Interviewer: The target is a hemerythrin-related protein from Desulfobulbales, possibly just one domain of it: MAVIKWQDTYNTGVEHFDGEHQQIVELIDLMFFTLRDRSGKDVTEEACKEIISYTEQHFIREEQAMRAVAYPYLEEHIAEHSRLKAEMLKLQRGISNNFPKGAAKFYRFIHKWFIIHIQEMDKKYAPYCKEIPEQKCSAALLLAPQGDAKRAVSLC

The starting nanobody, numbered sequentially along its chain, is: QVQLQESGGGLVQAGGSLRLSCAASGSILRILRMDWDRQAPGKQRELVATIFIFGLIFYADSVKGRFTISRDNAKNTVYLQMNSLKPEDTAVYYCNALVRLPNGDYDRYWGQGTQVTVSS

Modelled complex:
């Protein structure tokens, strides 16, 4: 497997989430190097936990933003996020249970899935974020862990 | 060009403490992971501790509870606090980092090593 090279076509146009998507790609790439360098199962399991934790927080922020802009397909998007989470947790349990190549299976899953999810689902909410008044987008950002007012404006 | 510079090694009696530092310099977009490795005479290099980009930490079993890795992101510097040192900890300690360069490429860099000697 090769690292994910970020392409401009992966950008949704919502700057805050484009930045978070790039950070997730960096974590996926970190997982690749951890596996290639044979850093050991405990190190690769910690890298896996970091991907899961950051991705879960990212989904929470996306769903809050989609709700704030009244995105009509929010429930379908939440269901897809729930399916990803369930599969990541299943694969994480395979690592914990010492299943052969468990960390590699986790990596291959997220590496394949994540860019497809951006292109097929995340891009669909972006026009709604551009068409909604700034104050609604600001409220969604204020619920994020970093409630920075400048970041709330850039989300819109 | 990225360079890693280790410091803080030396001679210490068993039970003593040392603090190693590793400063990264050069054209760096982001540091994804920093490691401390060690190599004792006649032995294979082994991973001692890792700190990941968002703060998760790993320690080798042989050093848990005695060694602490930390970092200062403003200085691009990682530290290894080594307490309760044993003669078995005698080794050359190497810092290494997985770095994302401004052009988007990833590369791994190693320091030159710093000697730690623990006398009985």
């Amino acid at each position: 497997m090769a690292v994910i090279k970020w392409q401009d076509t992966y950008n949704t146009g919502v700057e805050h989430f484009d930045g978070e998507h790039q950070q997730i790609v960096e974590l996926i790439d970190l997982m690749f190097f951890t596996l290639r360098d044979r850093s050991g199962k405990d190190v690769t399991e910690e890298a896996c936990k970091e991907i899961i934790s950051y991705t879960e927080q990212h989904f929470i922020r996306e769903e809050q933003a989609m709700r704030a802009v009244a995105y009509p397909y929010l429930e379908e998007h939440i269901a897809e996020h729930s399916r990803l989470k369930a599969e990541m947790l299943k694969l994480q349990r395979g690592i914990s249970n010492n299943f052969p190549k468990g960390a590699a299976k986790f990596y291959r899953f997220i590496h394949k899935w994540f860019i497809i999810h951006i292109q097929e689902m995340d891009k669909k909410y972006a026009p709604y974020c551009k068409e909604i008044p700034e104050q609604k987008c600001s409220a969604a950002l204020l619920l994020a862990p970093q409630g920075d007012a400048k970041r709330a404006v850039s989300l819109c | 060009q990225v360079q890693l510079q280790e410091s803080g090694g030396g001679l210490v009696q068993a039970g003593g403490s040392l603090r190693l530092s590793c400063a990264a310099s050069g054209s760096i977009l982001r540091i994804l992971r920093m490691d401390w490795d060690r190599q004792a005479p006649g032995k294979q290099r082994e991973l001692v501790a890792t700190i990941f980009i968002f703060g998760l930490i790993f320690y080798a079993d042989s050093v848990k509870g005695r060694f602490t890795i930390s970092r200062d992101n403003a200085k691009n510097t990682v530290y290894l606090q080594m307490n309760s040192l044993k003669p078995e900890d005698t080794a050359v300690y190497y810092c290494n980092a997985l770095v994302r360069l401004p052009n988007g490429d990833y590369d791994r860099y190693w320091g030159q090593g710093t000697q730690v000697t623990v006398s009985s």

Designer: All structures and effects on binding here are a model's predictions, presumably reasonable but not measured.

Interviewer: What happens with I53->L/F58->R in the binder's CDR2?

Designer: I53 has no lasting contact, while F58 rests on the target's D42 and V43. The variant is predicted to bind more tightly and becomes the best design so far. L53 reaches target L30. R58 keeps V43, forms a salt bridge with D42 and hydrogen-bonds to the S39 backbone. Either the added hydrophobic contact or the charge pairing could be responsible.

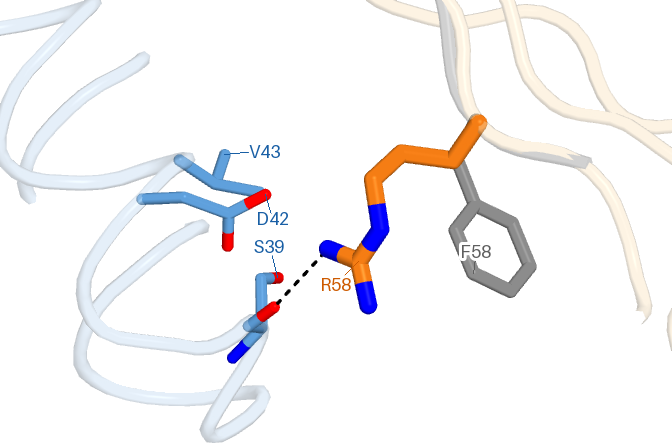
F58->R by target S39, D42 and V43, with the old binder laid onto the new pose, the old side chain gray, the new orange and target residues blue. Dashes in these pictures mark polar contacts in a single prediction; only those that persist from model to model count as bonds in the text.

Interviewer: How about F52->L/F54->Y in the same loop?

Designer: F52 touches target V43, and F54 lies across L30, E46, A47 and E50. This pair underperforms in silico and is dropped. L52 trades V43 for target L30. Y54 keeps the old ring's partners, adding L27 and a hydrogen bond to the A47 backbone, so extra contacts alone are no guide.

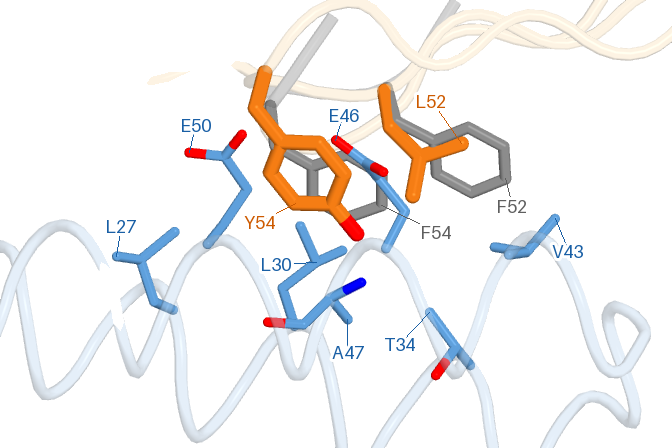
F52->L/F54->Y near target L27, L30, V43 and A47.

Interviewer: And F52->Q/F54->R/Y106->W?

Designer: The two phenylalanines cover that same stretch of target helices, while Y106 in CDR3 sits against target V3, D29 and F33 and hydrogen-bonds to D29. The variant is predicted to destabilize the complex severely, and the model cannot place it reliably. Polar side chains may suit the hydrophobic patch poorly, or tryptophan may crowd its site.

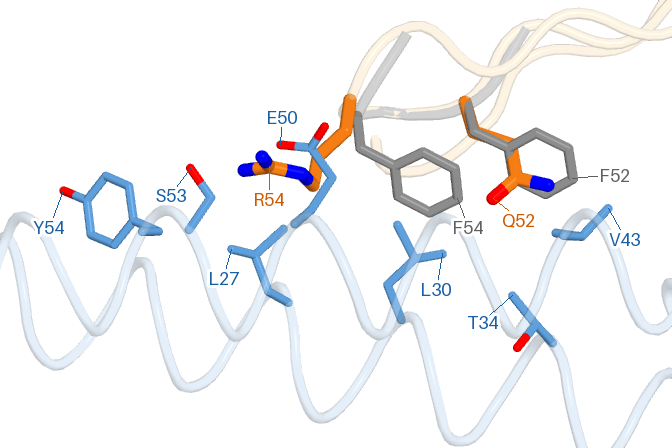
F52->Q/F54->R laid onto the earlier pose, near target L30, V43 and E50.

Interviewer: What does R30->S/R58->K do?

Designer: R30 in CDR1 forms a salt bridge with target E26, and R58 engages S39, D42 and V43. The changes are predicted to improve binding, and both carry forward. S30 hydrogen-bonds to E26, and K58 keeps the arginine's contacts. Binder L53 also reaches E26, and binder R33 regains a hydrogen bond to S39 that the starting design has. These neighbors may settle better, though neither change can be credited alone.

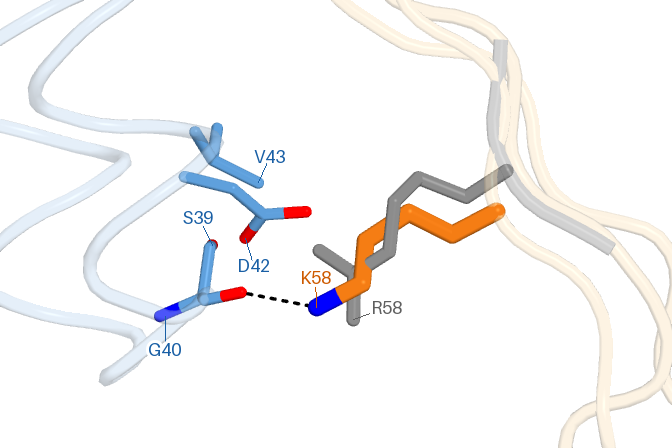
R58->K beside target S39, D42 and V43.

Interviewer: What about two methionines, L32->M/F52->M?

Designer: L32 in CDR1 lies against target E26, L30 and F33, and F52 against V43. This variant is predicted to bind more weakly. M52 adds target T34, but M32 loses F33 and binder L53 loses E26. Flexible methionines perhaps hold the surface less firmly.

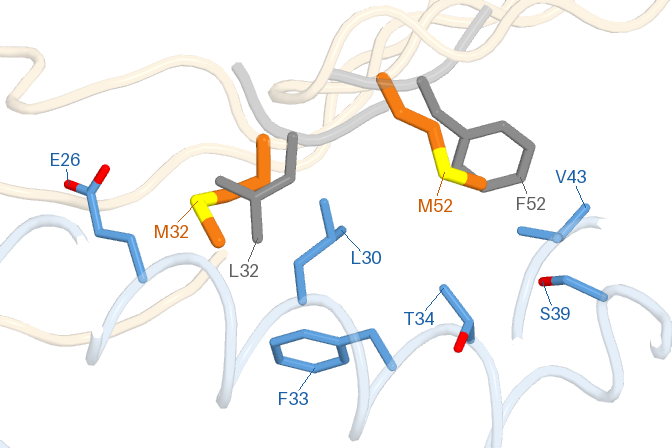
L32->M/F52->M near target L30, F33, T34 and V43.

Interviewer: And L56->S by itself?

Designer: L56 in CDR2 covers target V43 and E46. The change is predicted to impair binding sharply. Serine only grazes E46 and leaves V43. With nothing else changed, this suggests the position needs a sizable nonpolar side chain to shield that part of the helix.

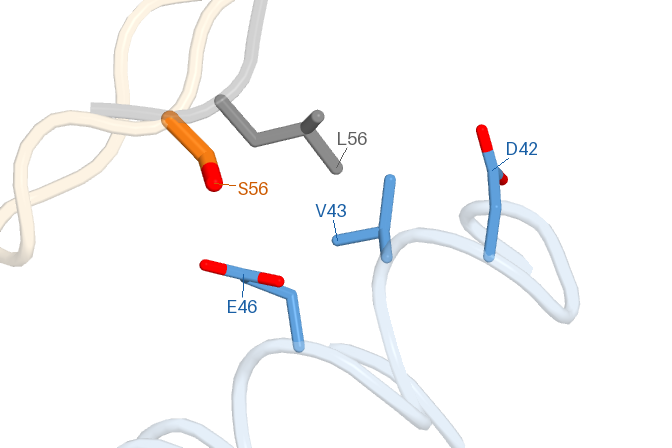
L56->S beside target D42, V43 and E46.

Interviewer: How does S30->T/F52->M/L53->V fare?

Designer: S30 hydrogen-bonds to target E26, F52 touches V43, and L53 leans on E26 and L30. The variant underperforms badly in silico. T30 keeps the hydrogen bond and M52 moves to target L30, but V53 hardly reaches that leucine, and binder L32 loses F33. Valine may be too short, although the other changes could share the blame.

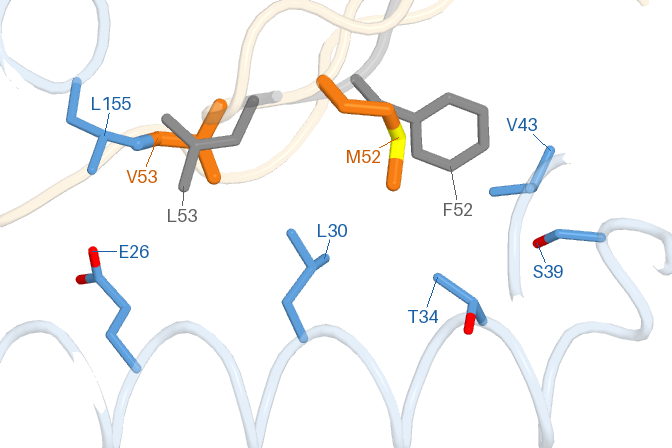
F52->M/L53->V near target E26, L30 and V43.

Interviewer: Take S30->Y/F54->W/L56->Y.

Designer: These replace the serine bonded to target E26, the phenylalanine spanning L30, E46, A47 and E50, and the leucine on V43 and E46. Together they are predicted to destabilize the complex greatly, and no dependable pose emerges. Three larger side chains may be more than this surface accommodates.

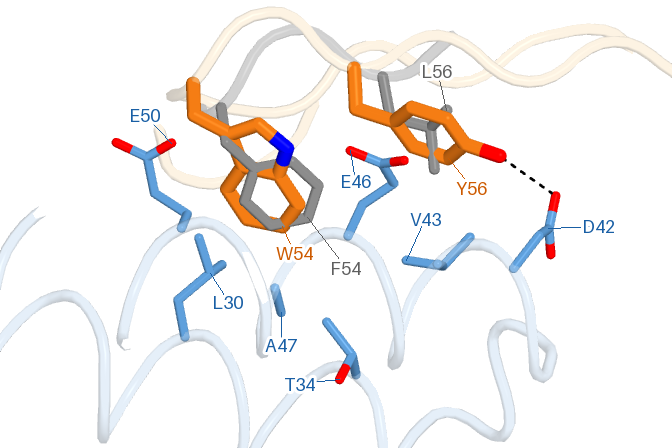
F54->W/L56->Y near target L30, V43, E46 and E50.

Interviewer: What comes of L32->Y/N103->D/D105->E?

Designer: L32 contacts target E26, L30 and F33. In CDR3, N103 brushes target K5, and D105 forms a salt bridge with it. The variant is predicted to bind much more weakly. D103 and E105 behave like their predecessors, and Y32 adds target D29. However, binder S30 loses its bond to E26 and binder L53 leaves L30, so the tyrosine may displace its neighbors.

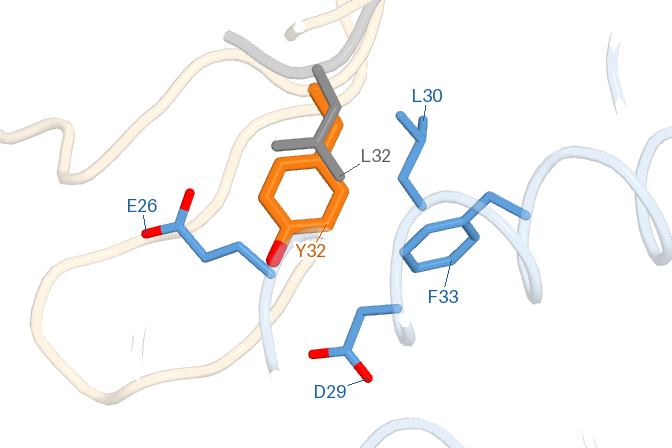
L32->Y among target E26, D29, L30 and F33.

Interviewer: What about F52->L alone?

Designer: F52 still rests on target V43 in the best design so far. The change is predicted to impair binding. Leucine again shifts to target L30, which suggests that in this pose the new contact does not make up for losing V43.

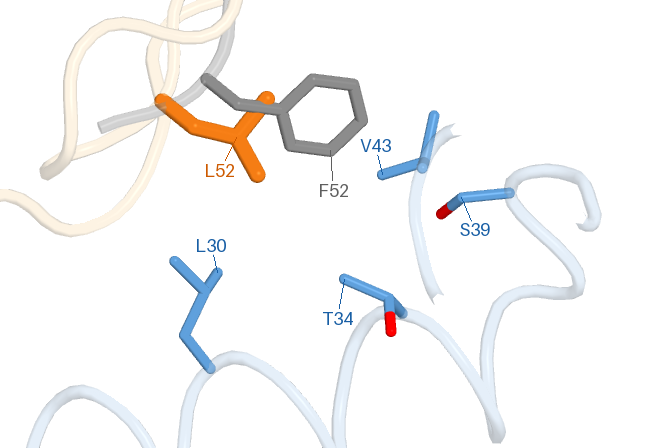
F52->L near target L30, T34 and V43.

Interviewer: And S30->R/F52->L/F54->L?

Designer: S30 bonds to target E26, F52 touches V43, and F54 spans L30, E46, A47 and E50. The combination outperforms in silico and becomes the best design so far. The pose shifts: L52 takes over the former partners of F54, while L54 moves to target L27, E50 and Y54, its backbone hydrogen-bonding to E50. R30 restores the E26 salt bridge. Binder T50 picks up V43 as L56 releases it, and binder L53 moves from L30 to L27. Since F52->L alone is unfavorable, its value seems to depend on the accompanying changes, perhaps because two smaller side chains let CDR2 reseat.

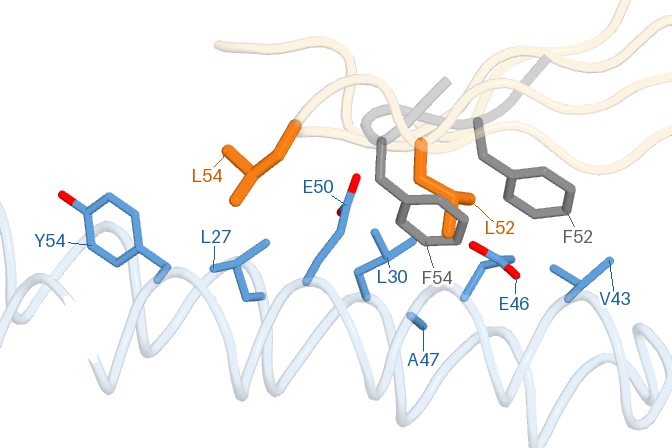
F52->L/F54->L near target L27, L30, E50 and Y54.

Interviewer: What does R108->Y do in CDR3?

Designer: R108 forms a salt bridge with target D37. The change is predicted to stabilize the complex and is kept. Y108 lies against target F33, and binder R33 leaves S39 to pair with D37. Binder K58 gains E46 but loses its D42 salt bridge. The benefit may come from adding aromatic contact while another arginine satisfies D37.

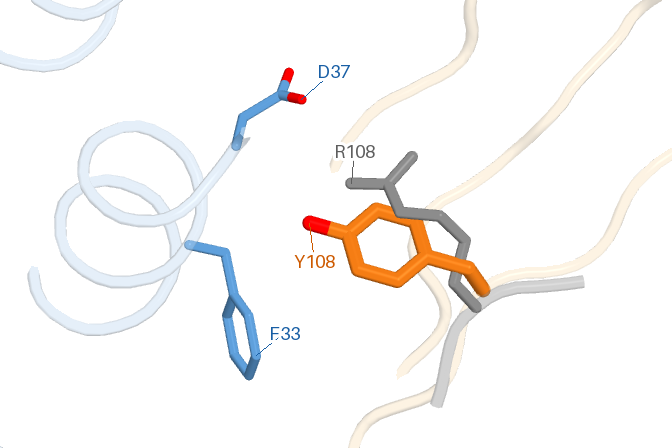
R108->Y beside target F33 and D37.

Interviewer: How about L29->F/K58->I?

Designer: L29 in CDR1 has no regular partner. K58 now lies along target V43 and E46 and hydrogen-bonds to the D42 backbone. The variant is predicted to bind more tightly, making it the best design so far. F29 only skims target Q22 and E26, while I58 fits against D42, V43 and E46. With the salt bridge already gone, a nonpolar side chain may suit position 58 better, though F29 could contribute. Elsewhere in the binder, R33 returns from D37 to S39, T50 leaves V43, and Y108 moves from F33 to D37.

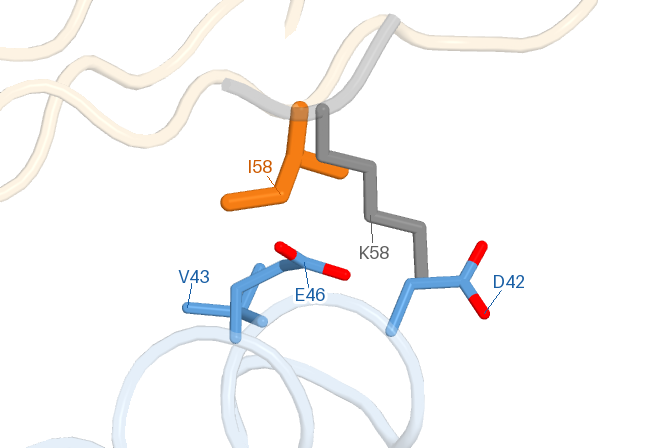
K58->I beside target D42, V43 and E46.

Interviewer: What happens with L54->N/Y106->F?

Designer: L54 contacts target L27, E50 and Y54, and Y106 sits against V3, D29 and F33, hydrogen-bonding to D29. The pair is predicted to impair binding severely, leaving the pose uncertain. Asparagine puts a polar group in a largely hydrophobic site, and phenylalanine lacks the hydroxyl for D29. Either could be costly.

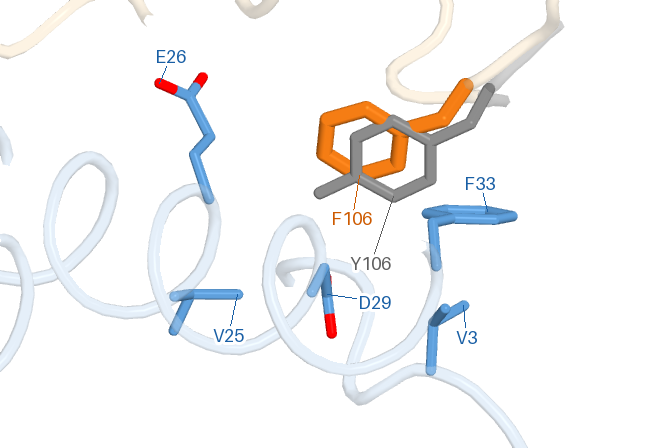
Y106->F laid onto the earlier pose, near target V3, D29 and F33.

Interviewer: And L32->Y/L53->Y?

Designer: L32 touches target E26 and L30. L53 touches E26 and L27, with a backbone hydrogen bond to E50. This variant underperforms by a wide margin in silico, and the model finds no trustworthy placement. Two rings probably crowd the helix around E26, consistent with the earlier variant containing Y32.

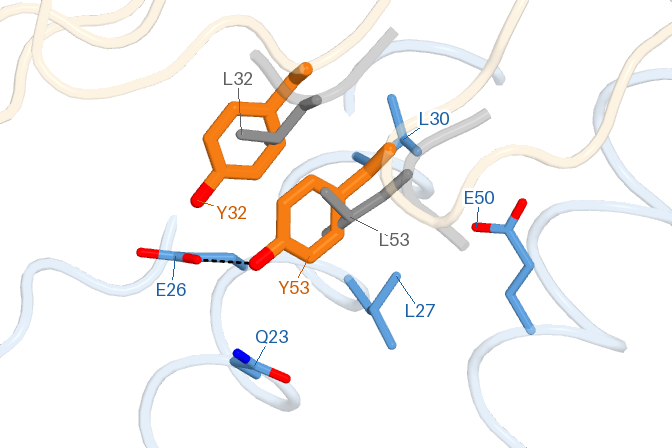
L32->Y/L53->Y near target E26, L27 and L30.

Interviewer: Which design comes out best overall?

Designer: The one reached with L29->F/K58->I. Its net changes are L29->F/F52->L/I53->L/F54->L/F58->I/R108->Y, and it is predicted to bind much more tightly than the start, with a confidently modelled interface.

Its sequence is: QVQLQESGGGLVQAGGSLRLSCAASGSIFRILRMDWDRQAPGKQRELVATILLLGLIIYADSVKGRFTISRDNAKNTVYLQMNSLKPEDTAVYYCNALVRLPNGDYDYYWGQGTQVTVSS

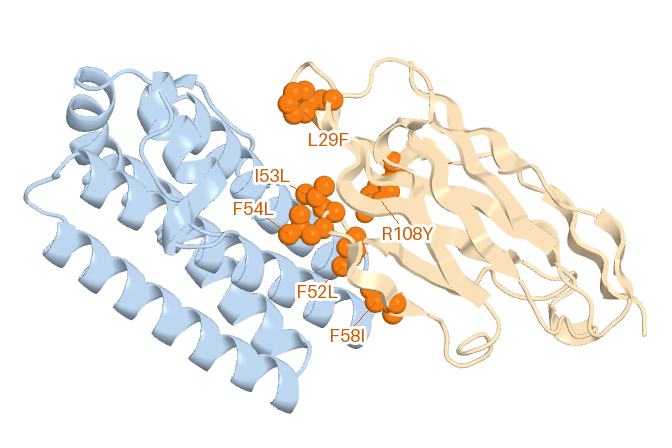
The whole final complex, with the target pale blue, the binder pale orange and side chains that differ from the start as orange spheres.

Interviewer: What does this target want from a binder?

Designer: The predictions favor medium-sized aliphatic side chains against its helices. Binder L32, L52, L53 and L54 cover the region around target L27, L30 and A47, while L56 and I58 extend along V43 and E46. The backbone of binder residues 53 to 56 hydrogen-bonds to target E50, and binder L98 and Y106 cover F33.

Around that core, the favored design supplies matching polar partners: R30 and R100 for target E26, D105 for K5, R33 for S39, and the tyrosines at 106 and 108 for D29 and D37. Not every salt bridge appears necessary, since replacing R108 is favorable.

The predictions argue most directly against shrinking binder L56 to serine. Variants with larger aromatics at 32, 53, 54 or 56, strongly polar residues at 52 or 54, or replacements for Y106 also fare poorly, though each carries several changes. Positions 52 and 54 are best judged together, since leucine at 52 is favored only in the shifted pose that comes with L54 and R30.